# Mutational analysis of a minibinder against a plasmid stabilization protein

The target is a plasmid stabilization protein from Verrucomicrobiota.

Target sequence: MKIEWSTQARRDLKAIHDFIGRDSEHYAKLQVERLISRVESAARMPSRGHRVHELMECDLREVHEGGYRIIYHHDAERFQVVTIIHMKQRFTRRRLR

Starting binder sequence: MPLFDRATFRRLVRAVRSGRLSPEHGERFFQRMKESWAASPLPDREAAREQARAFDRFLREHG

The two are predicted to dock like this:
Amino acid sequence: MKIEWSTQARRDLKAIHDFIGRDSEHYAKLQVERLISRVESAARMPSRGHRVHELMECDLREVHEGGYRIIYHHDAERFQVVTIIHMKQRFTRRRLR
Amino acid sequence: MPLFDRATFRRLVRAVRSGRLSPEHGERFFQRMKESWAASPLPDREAAREQARAFDRFLREHG
Repeated sequence: MKIEWSTQARRDLKAIHDFIGRDSEHYAKLQVERLISRVESAARMPSRGHRVHELMECDLREVHEGGYRIIYHHDAERFQVVTIIHMKQRFTRRRLR
Repeated sequence: MPLFDRATFRRLVRAVRSGRLSPEHGERFFQRMKESWAASPLPDREAAREQARAFDRFLREHG
């Protein structure tokens, strides 16, 4: 299954890195590596992610890592990371653009 | 939105750089503070105080 990162997900990953990196590049890299690893593990069993309750009309799932929600879509050929948001953030339709 | 208390995070970073905490203990506490912040029902100011106290205890135990 091919893993794809949306433009928004790439921006989110950079923002997470930069936020932590203000105080420590080491821990910024560690968090980013853990997020990437979690995506890779989720892609092996993509149907096991929890459904995203905020947008029931979308076929989106999520897994968690380090306080973040990794929101993704999948089909038979692709696993697409849609966005990465903090667990306390509300997921909205704006993130799908 | 903060994922953790930045003041406590700065203390953690300094403790590892100075050798007060090992890199392994630093990584362990880093993961713990992110997870506890995400799960906390407390207002941010109270959650920050809790993290500062948790780090004080962690230093006494491992530092």

All structures and effects on binding are computed, and none is measured.

## Met1 to His, Glu27 to Trp, Ala38 to Asp

With these mutations, the binder is predicted to bind far worse, and no reliable pose emerges. Originally, binder Met1 rests on target His86 and Gln89, Glu27 forms a salt bridge with target Arg34, and Ala38 fits against target Gly67 and Met87. Losing the bridge or charging the alanine site could be costly.

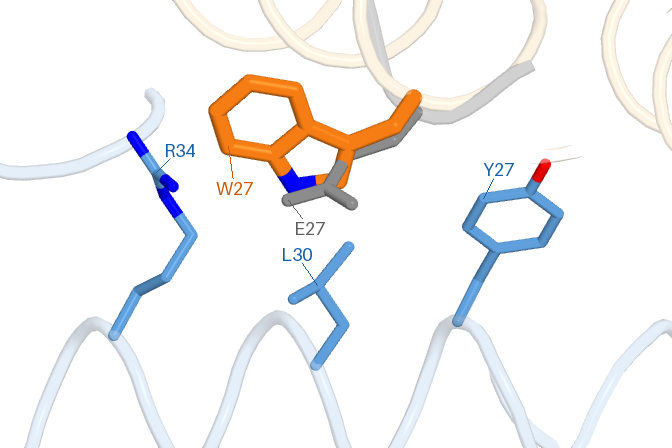
Glu27 to Trp is overlaid on the starting pose (old side chain gray, new orange), with target Tyr27, Leu30 and Arg34 in blue. Here and below, any dashes link polar atoms that lie close in one sampled model; the text follows the consensus of the predictions, so the two can differ.

## Met1 to Gly, Phe9 to Glu, Phe30 to Met

When this mutant is modeled, the complex is strongly destabilized and its geometry uncertain. Binder Phe9 and Phe30, on the first and second helices, both cover target Ile20 and Tyr27. Exchanging these rings for a carboxylate and a flexible chain probably disrupts that hydrophobic cluster.

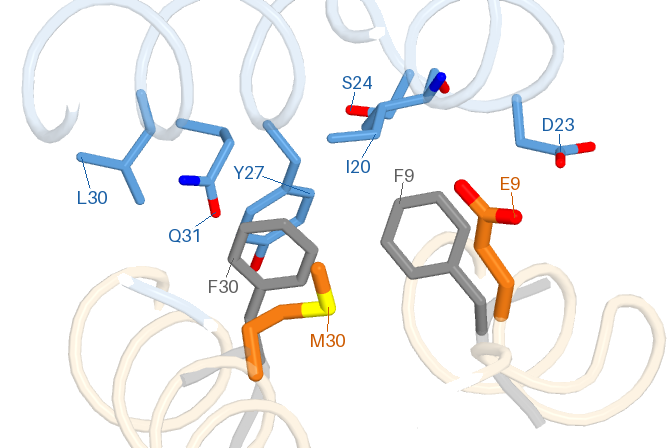
Phe9 to Glu and Phe30 to Met are overlaid near target Ile20 and Tyr27.

## Phe9 to Ser, Arg10 to Asn, Ala38 to His

In predicted binding, this mutant is severely impaired, with no dependable placement. The binder gives up the Phe9 ring and the salt bridge from Arg10 to target Asp23, while histidine may crowd target Gly67.

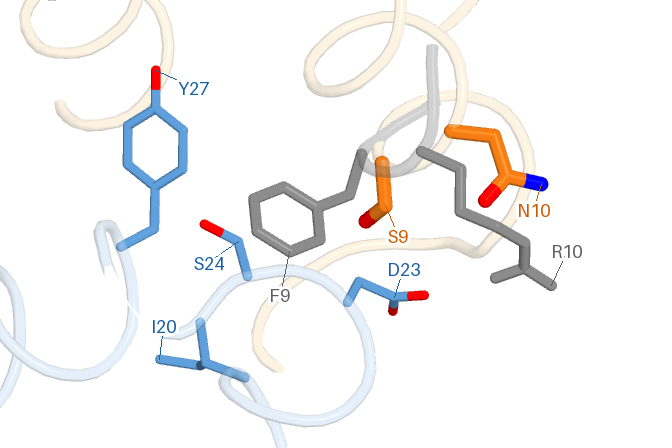
Phe9 to Ser and Arg10 to Asn are overlaid near target Ile20, Asp23 and Tyr27.

## Val13 to His, Phe30 to Val, Leu42 to Tyr

The model suggests that these mutations greatly hinder recognition, leaving the pose unresolved. Binder Val13 and Phe30 both lie against target Tyr27, so a polar ring and a shortened side chain may spoil that packing. Binder Leu42 only grazes target Lys88 beforehand.

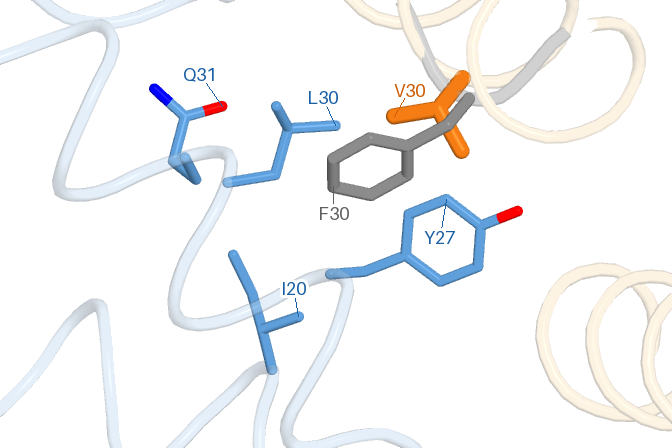
Phe30 to Val is overlaid near target Ile20 and Tyr27.

## Phe4 to Val, Phe9 to Val, Glu27 to Tyr

Compared with the incumbent, still the starting design, this mutant gives much looser predicted binding and no trustworthy pose. Binder Phe4 normally reaches from a loop to target Phe19 and Ile20. Valines probably cover too little of this helix, and tyrosine cannot keep the salt bridge to target Arg34.

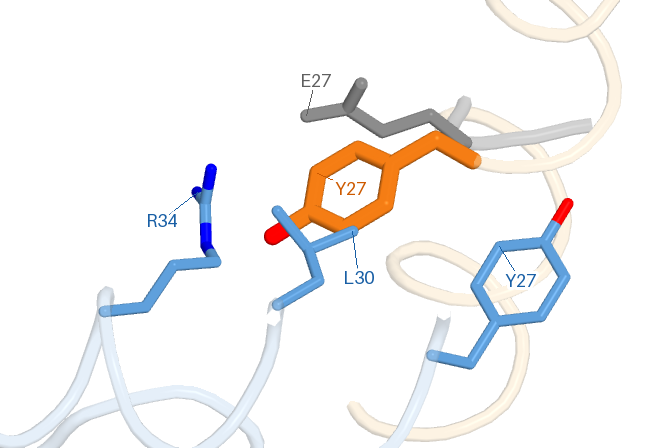
Glu27 to Tyr is overlaid near target Leu30 and Arg34.

## Arg6 to His, Phe30 to Trp, Gln31 to Leu

With these mutations, the binder is expected to bind far worse and cannot be placed reliably. Binder Arg6 hydrogen-bonds to the backbone of target Phe19 and pairs with target Asp23, which the shorter, mostly neutral histidine is unlikely to manage. Leucine forfeits the Gln31 hydrogen bond to target Arg34, and tryptophan may fit poorly.

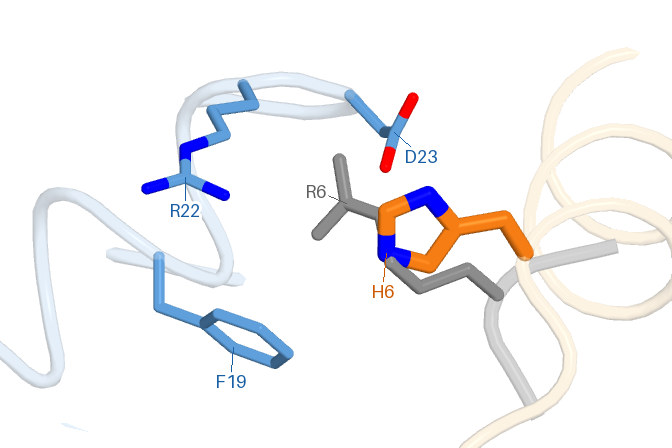
Arg6 to His is overlaid near target Phe19, Arg22 and Asp23.

## Phe9 to Thr, Arg17 to Lys, Phe30 to Met

Modeling this mutant gives a greatly destabilized complex without a settled arrangement. Binder Arg17 only brushes target Asp23 and lysine keeps its charge, so losing both rings is the likelier cause.

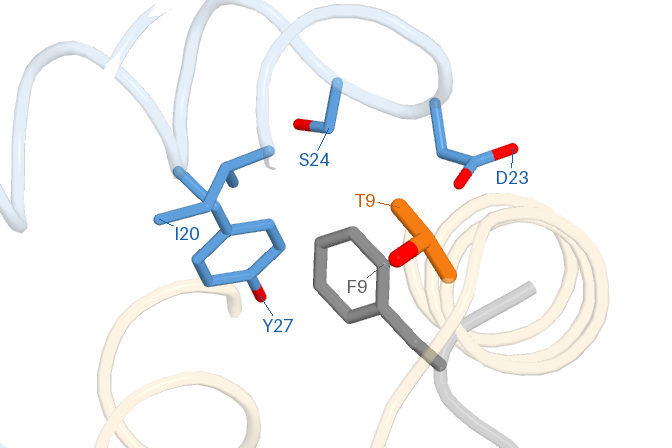
Phe9 to Thr is overlaid near target Ile20, Ser24 and Tyr27.

## Met1 to Asp, Arg6 to Lys, Gly26 to Trp

Computed binding is badly impaired, and the docking is uncertain. Lysine keeps the charge of binder Arg6 but lacks its branched hydrogen-bonding group. Binder Gly26 sits just beside target Tyr27, where tryptophan may lack room, and aspartate puts charge at the former Met1 contact.

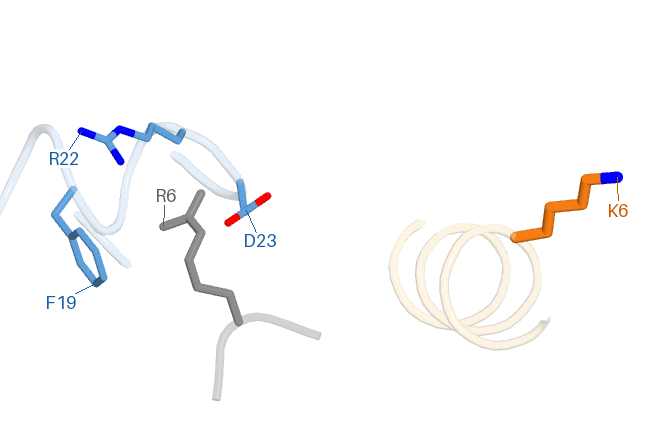
Arg6 to Lys is overlaid near target Phe19, Arg22 and Asp23.

## Arg6 to His, Val13 to Ala, Ala38 to Val

The model indicates sharply hindered recognition and offers no credible pose. Besides losing Arg6, the binder has less side chain to lay against target Ser24 and Tyr27, and more bulk beside target Gly67. Any of these could contribute.

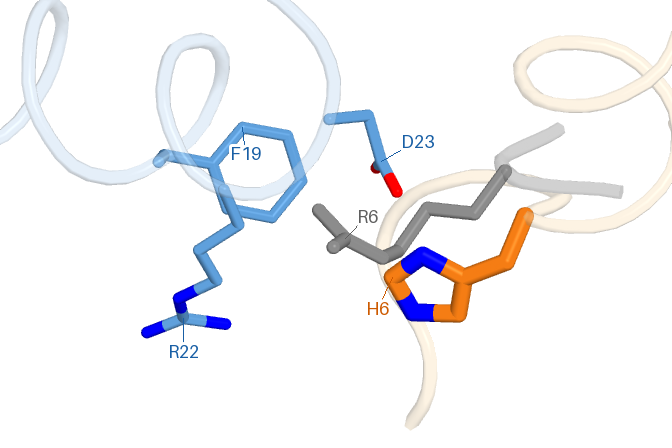
Arg6 to His is superimposed beside target Phe19, Arg22 and Asp23.

## Pro2 to Leu, Val13 to Thr, Trp37 to Asp

Relative to the incumbent, predicted binding is far looser, with no firm placement. Binder Pro2 is peripheral, and Trp37 bonds to target Lys88 through the backbone. Threonine adds polarity beside target Tyr27, but these contacts do not readily explain so large a loss.

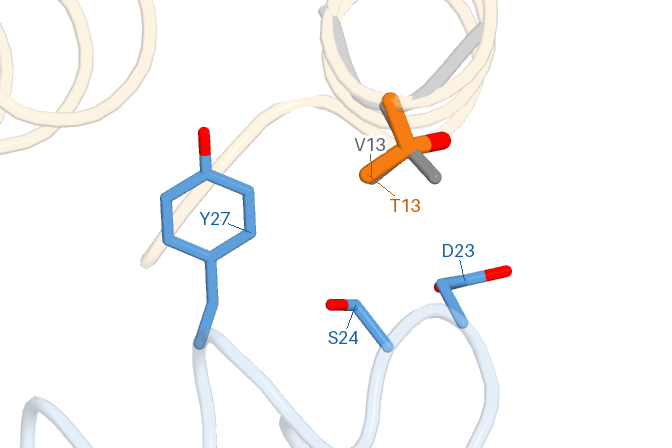
Val13 to Thr is overlaid near target Ser24 and Tyr27.

## Met1 to His, Lys34 to Met, Trp37 to Asn

With these mutations, the binder is predicted to bind far better, and it becomes the incumbent. Binder Lys34 hydrogen-bonds to target Gln31, whereas its replacement lightly touches target Ile20, Gln31, Gly66, Gly67 and Tyr68. An uncharged chain may suit this partly nonpolar surface.

Binder Asn37 keeps the backbone bond to target Lys88, while His1 loses methionine's packing and merely skims target Gln89. These modest contacts do not fully explain the gain, and no single mutation can be credited.

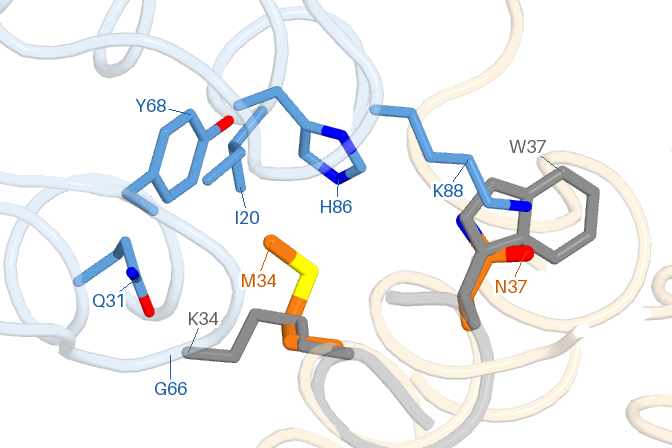
Lys34 to Met and Trp37 to Asn appear with target Ile20, Gln31, Gly66 and Lys88.

## Leu3 to Pro, Glu27 to Asp, Met34 to Gln

When these mutations are modeled, the complex is heavily destabilized and poorly defined. In the new incumbent, Leu3 lies on target Phe19 and His86, and Glu27 hydrogen-bonds to target His26. Proline may distort the binder's loop, while aspartate shortens position 27 and glutamine makes position 34 polar again.

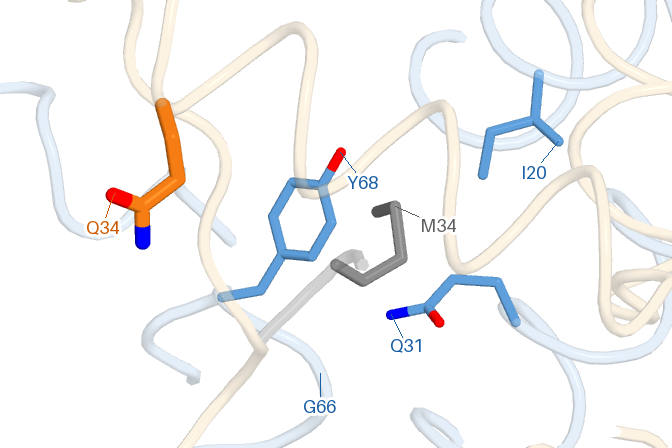
Met34 to Gln is overlaid near target Ile20, Gln31, Gly66 and Tyr68.

## Arg10 to Tyr, Leu12 to Ile, Glu35 to His

Predicted binding is greatly impaired, and the new contacts are uncertain. Tyrosine cannot form the salt bridge to target Asp23, a plausible cause. However, the mutant also alters binder Leu12, at the edge of target Tyr27, and binder Glu35, which rests on target Gly66.

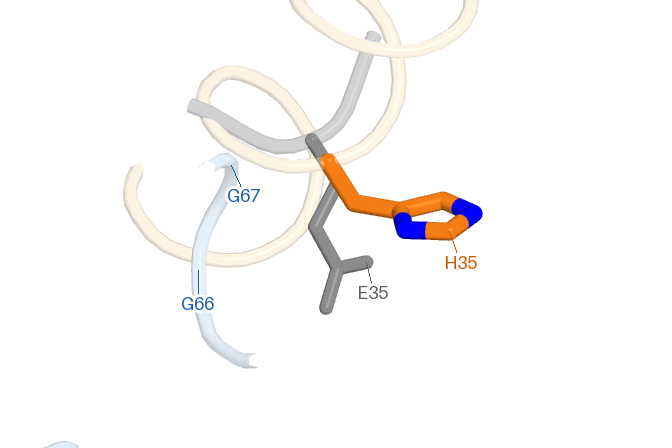
Glu35 to His appears with target Gly66 and Gly67.

## Leu3 to Met, His25 to Asn, Glu27 to Asp

The model suggests that these mutations enhance recognition, and all three are carried forward. Binder Met3 keeps the contact with target Phe19 and exchanges target His86 for Tyr68, perhaps because a flexible chain settles well against aromatic rings. Binder Asp27 still bonds to target His26 and touches target Leu30, so it is tolerated here despite its presence in the Leu3 to Pro mutant.

Binder position 25 makes no lasting contact before or after. Elsewhere, binder Leu12 gains packing against target Tyr27, and binder Phe30 loses its contact with target Leu30. The individual contributions cannot be separated.

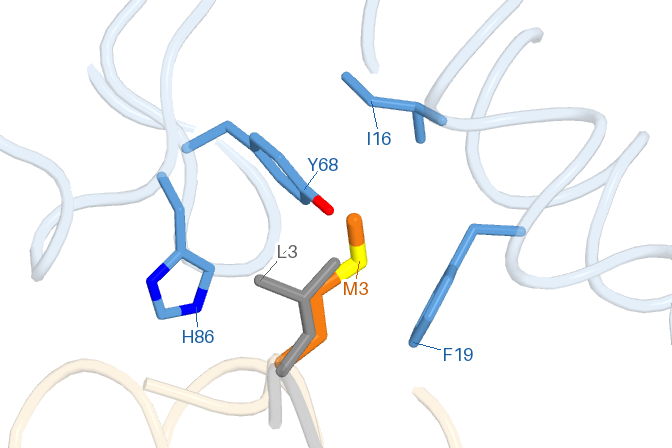
Leu3 to Met appears with target Ile16, Phe19, Tyr68 and His86.

## Gly26 to Ser, Asp27 to Ser, Ala38 to Gly

Against the updated incumbent, this mutant yields much looser computed binding and no convincing pose. Binder Gly26 makes a backbone hydrogen bond to target Tyr27, an approach that a side chain might obstruct. Replacing Asp27 may weaken the bond to target His26, and glycine removes the methyl facing target Gly67 and Met87.

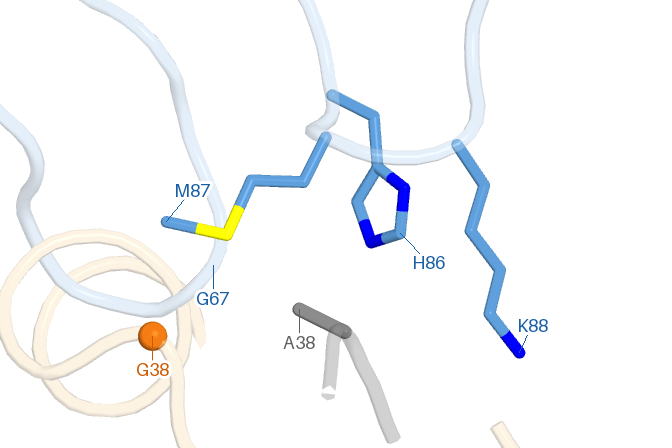
Ala38 to Gly is overlaid near target Gly67 and Met87.

## Arg6 to Met, Asp27 to Gln, Phe30 to Ile

With these mutations, the binder is expected to bind far worse, in no clear orientation. Methionine cannot supply the polar bonds of binder Arg6, and glutamine changes the partner of target His26. Isoleucine probably cannot span target Ile20, Tyr27 and Gln31 as the ring does.

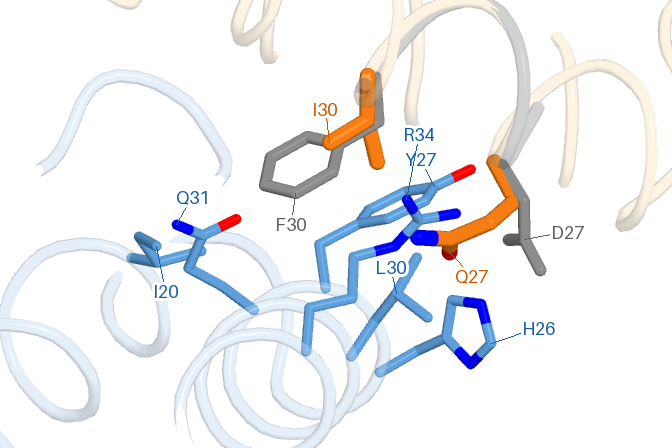
Asp27 to Gln and Phe30 to Ile are overlaid near target Ile20, His26 and Tyr27.

## Phe4 to Ile, Phe30 to Ile, Gln31 to Asn

The modeled complex is strongly destabilized, and its structure is doubtful. Both isoleucines preserve hydrophobicity, hinting that shape matters around target Ile20. Asparagine may also be too short to keep the hydrogen bonds from binder Gln31 to target Arg34 and Glu65.

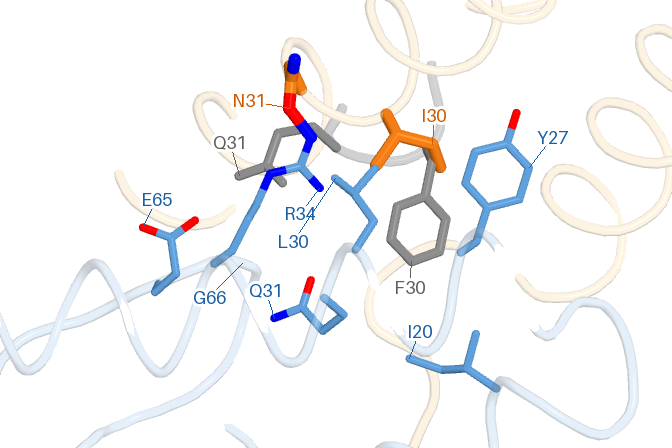
Phe30 to Ile and Gln31 to Asn appear with target Ile20, Tyr27, Arg34 and Glu65.

## Arg6 to Glu, Phe9 to Trp, Arg10 to Glu

In predicted binding, this mutant is severely impaired and lacks a reliable pose. Both binder arginines pair with target Asp23, so glutamates probably turn attraction into repulsion. The effect of the larger ring cannot be judged separately.

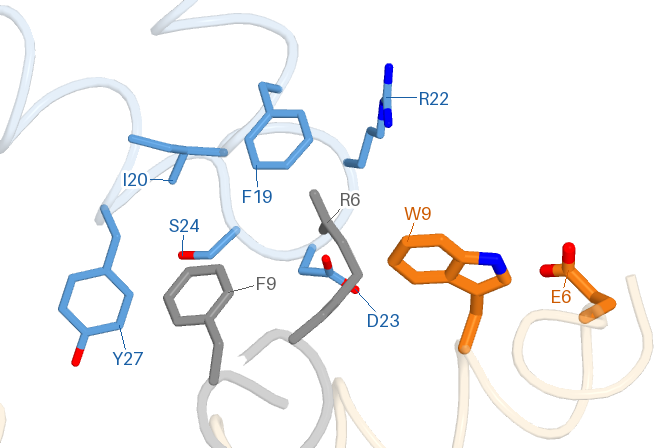
Phe9 to Trp and Arg6 to Glu are overlaid near target Phe19, Asp23 and Tyr27.

## The final design and the target's preferences

The best design, predicted to bind far better than the start, combines Met1 to His, Leu3 to Met, His25 to Asn, Glu27 to Asp, Lys34 to Met and Trp37 to Asn.

Final sequence: HPMFDRATFRRLVRAVRSGRLSPENGDRFFQRMMESNAASPLPDREAAREQARAFDRFLREHG

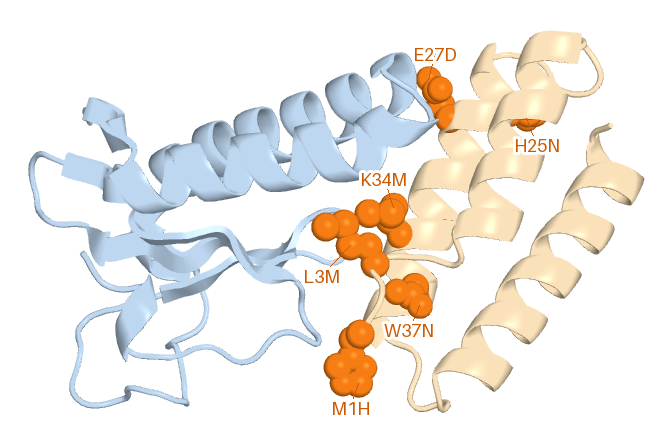
The final complex shows the target in pale blue and the binder in pale orange, with mutated side chains as orange spheres.

Because every mutant carries three mutations, preferences at single positions are inferences. The predictions favor phenylalanines at binder positions 4, 9 and 30 over target Phe19, Ile20 and Tyr27, supported by nonpolar binder Met3, Leu12 and Val13. Around this core, they favor arginines at 6 and 10 for target Asp23, an acidic residue at 27 for target His26, and glutamine at 31 for target Arg34 and Glu65. Methionine appears to suit binder position 34, while positions 37 and 40 hold target Lys88 through backbone bonds, with no need for tryptophan at 37.

The predictions argue against replacing the three rings, even with other hydrophobic groups, removing or reversing the charges facing target Asp23, and resizing the binder's closely fitted Gly26 and Ala38.